An antibody Fv against a metal-dependent transcriptional regulator from Deferribacterales

The surface this antibody covers is mostly helical, with a short loop at one side, and it mixes aromatic and aliphatic side chains with many charged and polar ones. It belongs to a metal-dependent transcriptional regulator from Deferribacterales, of which the sequence here may be a single domain. All structures are computer models, and every effect on binding is a prediction drawn from them, not a measurement.

Target sequence: MSNKLTMNMEDYLEAIFIILKDNPVARVTEIADRLGVKKSSVTNALKLLADKRLINYDRYSHITLTEEGEKYASEIYHKHTTLTKFLVEILCVDRKRAEENACRIEHVIDKDIFDKFERFLSFFMKNDKECLNVKEFINKEKNNK

Starting antibody: VH: EVQLVESGGGLVQPGGSLRLSCAASEFTLSEYEMSWVRQAPGKGLEWVSVIGISGGTRYADSVKGRFTISRDNSKNTLYLQMNSLRAEDTGVYYCARTGDGGFDYWGQGTLVTVSS VL: DIQMTQSPSSLSASVGDRVTITCQASQDVYYHLNWYQQKPGKAPKLLIFDATTLHTGVPSRFSASGSGTDFTFTISSLQPEDIATYYCHQSLFPPETFGQGTRLEIK

Heavy-chain residues carry the prefix H:, light-chain residues L:, and target residues no prefix. Numbering runs sequentially along each chain rather than by an antibody convention.

In the starting design, the heavy chain meets the target around L20 to P24. The light chain's CDR-L3 lies beside it on F17, K21 and Y77, CDR-L1 follows the stretch from S74 to T82, and CDR-L2 reaches K85 and K126.

1. For the variant with L:T52H and L:F93D, binding to the target probably deteriorates sharply. In the starting design, L:T52 in CDR-L2 rests against K126, and L:F93 in CDR-L3 lies among F17, L20, K21 and E70. The variant cannot be placed on the target with confidence. Exchanging a phenyl ring for a carboxylate beside nonpolar residues and a glutamate is a plausible cause, but the two replacements cannot be judged separately.

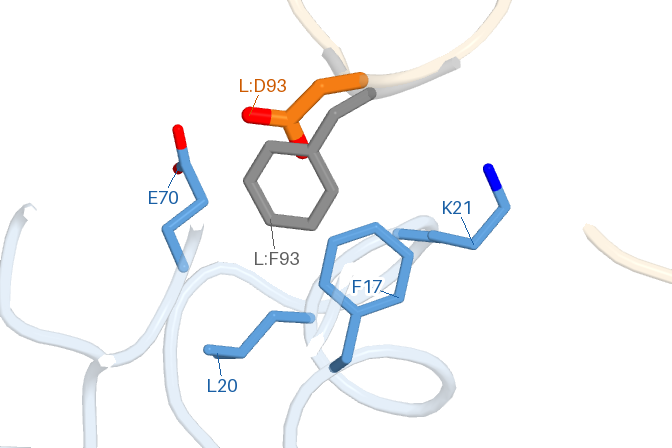
L:F93D near F17, L20, K21 and E70, overlaid on the earlier design's pose, with the old side chain gray, the new one orange and target residues blue. The close-ups each come from a single predicted structure, whose polar contacts are dashed; the text counts only contacts that most of the models share.

2. The L:Y30F variant is predicted to be a much weaker binder than the best design so far, still the starting one. The tyrosine, in CDR-L1, lies against S74, E75 and H78, whereas the model finds no dependable binding arrangement with phenylalanine. Only a hydroxyl is removed, and it makes no hydrogen bond to the target here, so the contacts do not explain the size of the loss.

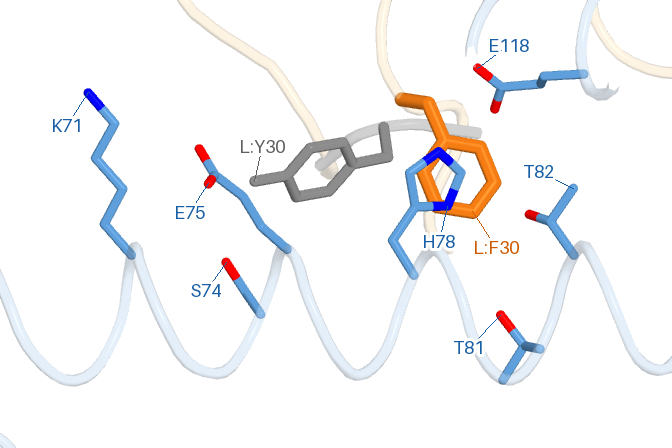
L:Y30F with S74, E75, H78 and neighboring target residues.

3. Of the two, the best design so far and the L:L92K variant, the better predicted binder is the former, by a wide margin. The CDR-L3 leucine nestles against F17 and Y77 while its backbone hydrogen-bonds to K21. With lysine, the placement of the antibody becomes uncertain. A charge that prefers water is probably a poor substitute for a branched hydrocarbon beside two aromatic rings.

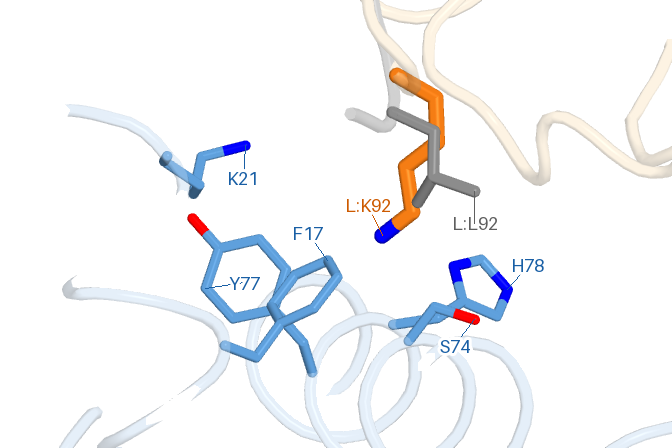
L:L92K with F17, K21, S74, Y77 and H78.

4. Applied together to the best design so far, H:I53R and L:L92E strongly disfavor predicted binding. H:I53, in CDR-H2, has no lasting contact to give up, while L:L92 again loses the side chain that fits against F17 and Y77. No reliable complex emerges. The result is consistent with this patch rejecting charge of either sign, although the arginine may share the blame.

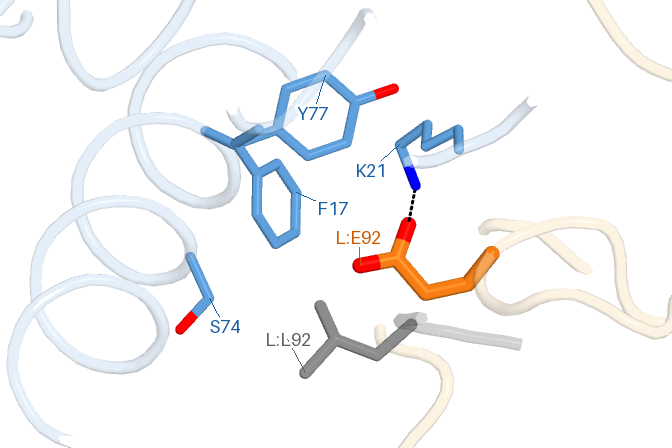
L:L92E with F17, K21, S74 and Y77.

5. The prediction for H:R58F with L:H32Y is that binding falls steeply. H:R58, in CDR-H2, hydrogen-bonds to the backbone of L20 and lies along D22, N23 and P24, while L:H32, in CDR-L1, touches T81. The variant has no well-defined position on the target. A phenylalanine side chain cannot donate that hydrogen bond, and tyrosine may crowd the histidine's site; either could be responsible.

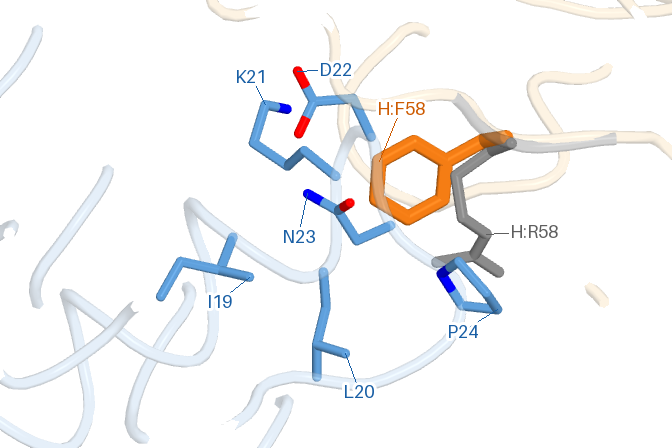
H:R58F beside target residues I19 to P24, overlaid on the earlier design's pose.

6. After L:D50N, modelled binding deteriorates greatly. The aspartate, in CDR-L2, forms a salt bridge with K85, and with asparagine the model no longer settles on a complex. The two side chains are nearly the same size, which suggests that the negative charge is what matters in this design.

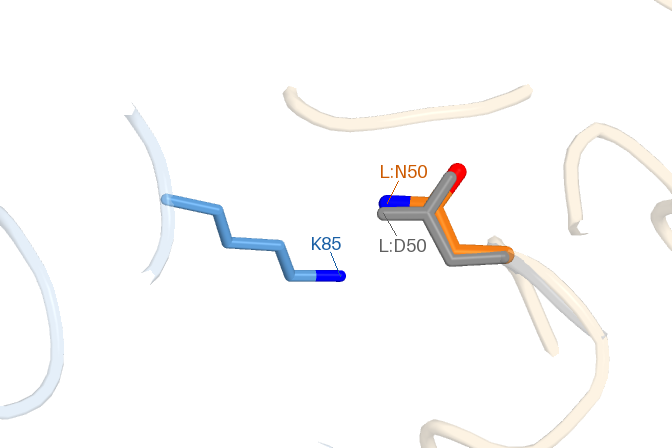
L:D50N and K85, overlaid on the earlier design's pose.

7. For the H:R58H variant, binding is likely to be far poorer. With the arginine's hydrogen bond to the L20 backbone and its contacts along D22 to P24 at stake, the variant yields no trustworthy arrangement. Histidine can donate a hydrogen bond, but it is shorter and mostly uncharged, so reach and perhaps charge appear to count here.

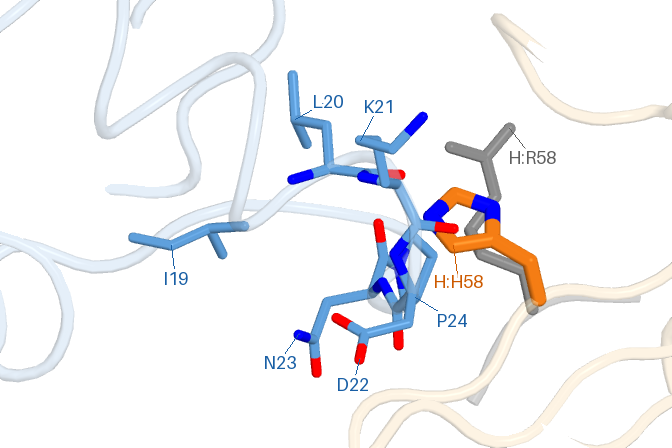
H:R58H beside target residues I19 to P24, overlaid on the earlier design's pose.

8. The H:T57Y variant is expected to bind much more weakly than the best design so far. H:T57, in CDR-H2, makes a backbone-to-backbone hydrogen bond with D22, and the tyrosine variant cannot be positioned reliably. Tyrosine has the same backbone groups, so the effect is presumably indirect: its bulk, or the loss of threonine's branching, may disturb the local conformation.

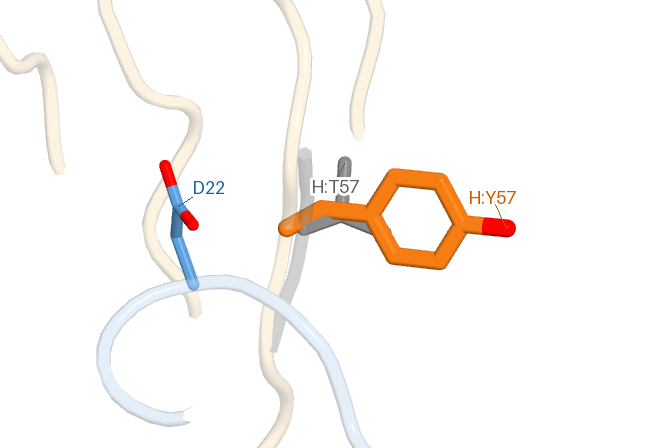
H:T57Y and D22, overlaid on the earlier design's pose.

9. Between the best design so far and the L:Y31D variant, the better predicted binder is the variant. The CDR-L1 tyrosine lies on H78 and T82 and hydrogen-bonds to T81 and T82, including the latter's backbone. Aspartate gives all this up for a salt bridge with K85, while coming close to the like charge of E118. The new ion pair may outweigh both costs. L:Y31D is carried forward.

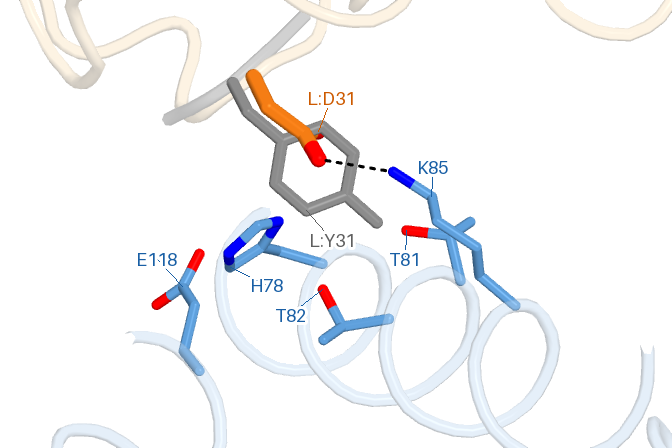
L:Y31D with H78, T81, T82, K85 and E118.

10. Applied to the best design so far, L:T52Y favors predicted binding. Threonine reaches only K126, whereas tyrosine spreads over S122, M125 and K126. The broad ring probably helps by covering the methionine and the hydrocarbon part of the lysine on this helical surface. The replacement is kept.

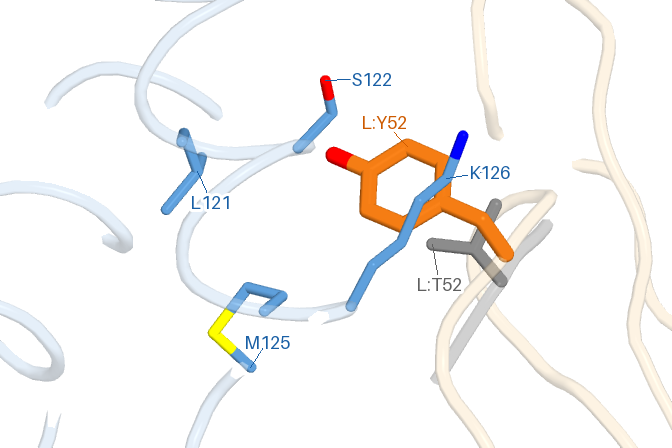
L:T52Y with L121, S122, M125 and K126.

11. For L:Y30N, computed binding is sharply down. In the best design so far, L:Y30 lies against S74, E75 and H78 and now also hydrogen-bonds to S74. With asparagine, the complex is no longer modelled with confidence. The amide offers hydrogen-bonding groups but probably lacks the surface to stand in for the ring.

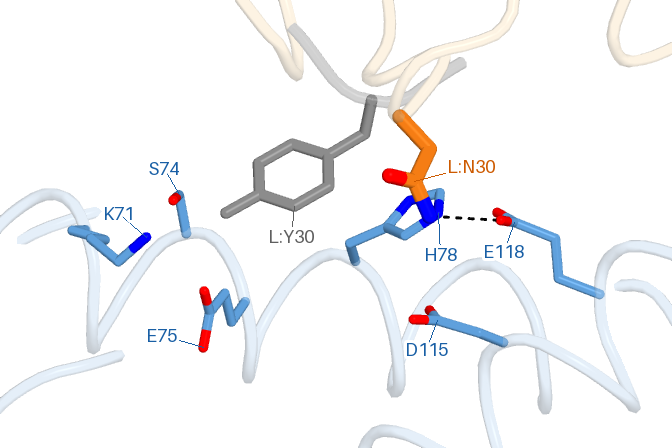
L:Y30N with S74, E75, H78 and surrounding target residues.

12. After L:Y30S, predicted binding worsens greatly. The same tyrosine contacts are at stake, and again no convincing complex forms. Serine retains a hydroxyl but holds it close to the backbone, so a hydroxyl alone seems unable to serve this stretch of helix.

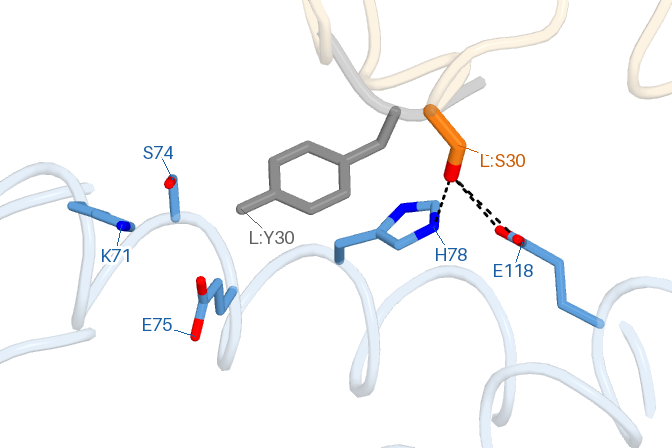
L:Y30S with K71, S74, E75, H78 and E118.

13. For the L:P94A variant, binding to the target probably improves. Proline and alanine at this CDR-L3 position both touch K21, and the differences appear elsewhere. L:H32 gains a hydrogen bond to H78, L:F93 exchanges its contacts with L20 and K21 for one with S74, and L:Y30 loses its hydrogen bond to S74. Removing proline's backbone constraint may let the light-chain loops settle differently. L:P94A joins the design.

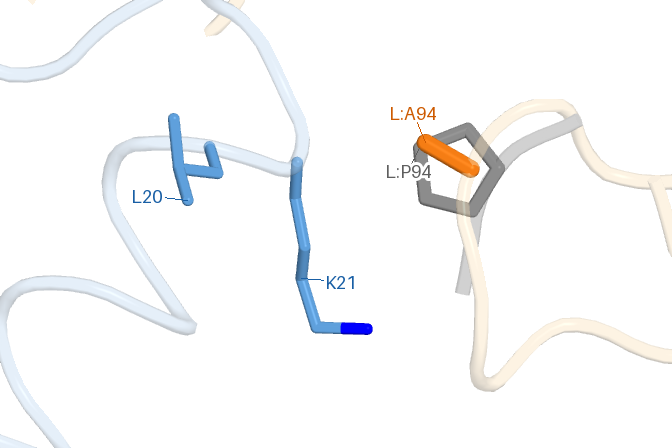
L:P94A with L20 and K21.

14. The variant with H:S54R and L:S91H is a stronger predicted binder than the best design so far. In CDR-H2, serine has no persistent contact, while arginine lies against R34 despite their shared charge. In CDR-L3, serine and histidine alike only graze K21. Meanwhile L:D31 loses its salt bridge with K85. Arginines can stack their flat ends, which might help, but the contacts do not clearly explain the gain and neither replacement can claim it alone. Both are retained.

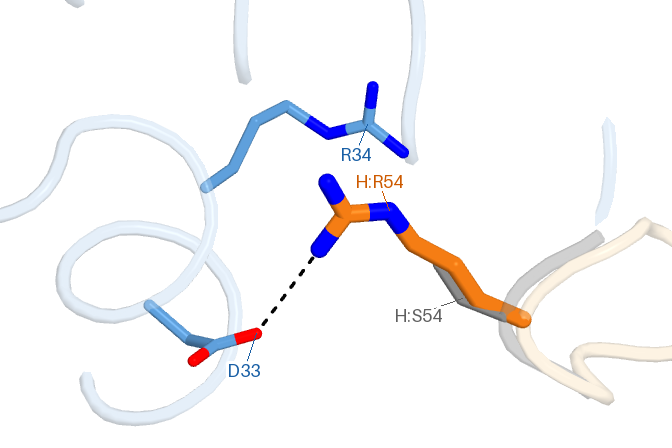
H:S54R with D33 and R34.

15. Of the best design so far and the H:E31D variant, neither is predicted to be the better binder. Glutamate and aspartate at this CDR-H1 position both lack steady contact with the target, so shortening the side chain while preserving its charge understandably does little. The glutamate stays.

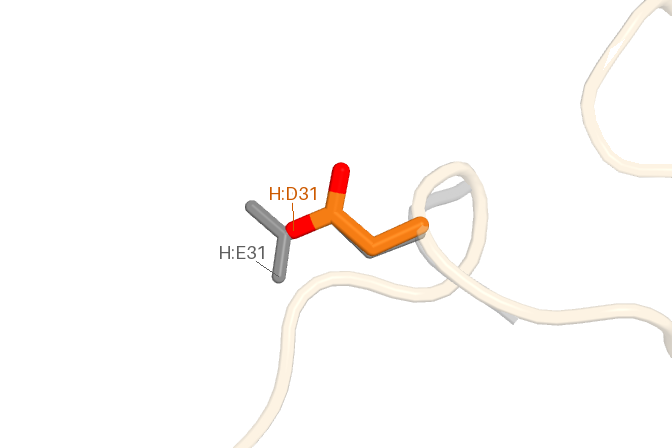
H:E31D, with no target residue near enough to be drawn.

16. Applied to the best design so far, H:I53K with L:Y30F is roughly neutral for predicted binding. The isoleucine merely brushes D22, and lysine finds no stable partner. Phenylalanine preserves the tyrosine's contacts with S74, E75 and H78, suggesting that the ring can suffice. This contrasts with variant 2, but both the parent design and the accompanying replacement differ, so the reason remains open. Neither replacement is adopted.

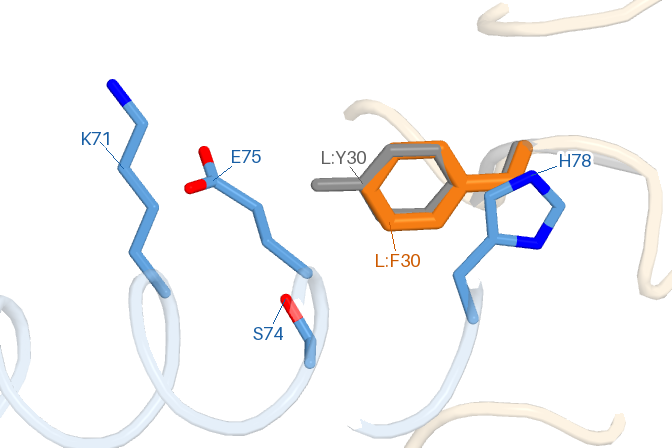
L:Y30F with K71, S74, E75 and H78.

17. For L:Y30N in this updated design, the forecast is that binding drops steeply. Tyrosine lies against S74, E75 and H78, and asparagine again leaves the antibody without a dependable placement. Since the tyrosine no longer hydrogen-bonds to S74, the missing ring is the likelier cause. L:Y30 remains.

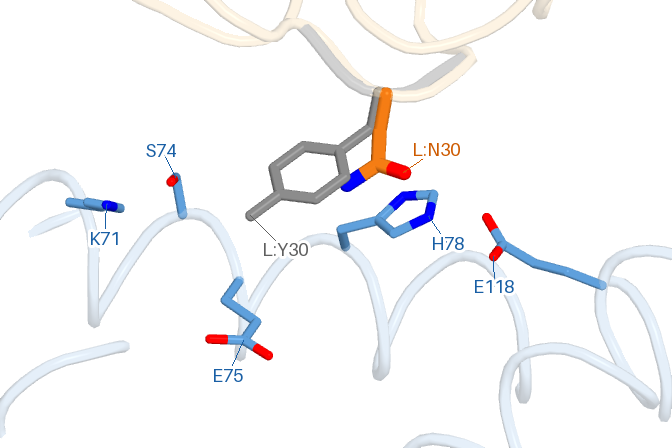
L:Y30N with S74, E75, H78 and nearby target residues, overlaid on the earlier design's pose.

The best design overall is variant 14, which carries H:S54R, L:Y31D, L:T52Y, L:S91H and L:P94A. Its interface is modelled with confidence, and it is predicted to bind far better than the starting design.

Final antibody: VH: EVQLVESGGGLVQPGGSLRLSCAASEFTLSEYEMSWVRQAPGKGLEWVSVIGIRGGTRYADSVKGRFTISRDNSKNTLYLQMNSLRAEDTGVYYCARTGDGGFDYWGQGTLVTVSS VL: DIQMTQSPSSLSASVGDRVTITCQASQDVYDHLNWYQQKPGKAPKLLIFDAYTLHTGVPSRFSASGSGTDFTFTISSLQPEDIATYYCHQHLFAPETFGQGTRLEIK

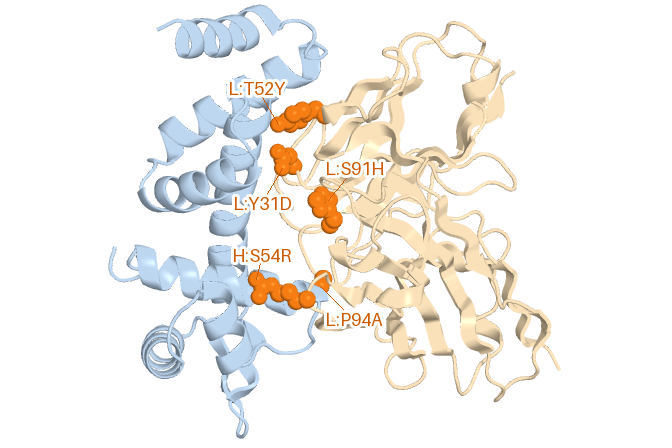
The whole final complex, with the target pale blue, the antibody pale orange and the side chains that differ from the start as orange spheres.

Against this target, the predictions favor nonpolar and aromatic side chains on the helices: leucine at L:92 against F17 and Y77, tyrosine at L:52 over S122, M125 and K126, and a ring at L:30 along S74, E75 and H78, where tyrosine is the safer choice. L:F93 and L:H32 add to this contact, though neither is tested alone, and alanine is preferred to proline at L:94. Around L20 and D22, the models favor threonine at H:57 and the long hydrogen-bond donor arginine at H:58.

Near K85 they favor aspartate at L:50 and L:31, although neither salt bridge appears in the final interface. H:R54 and L:H91 are supported only as a pair. The changes to avoid, by these predictions, are charge at L:92, small polar residues at L:30, a bulky ring at H:57, a shorter ring in place of H:R58, and loss of the charge at L:50.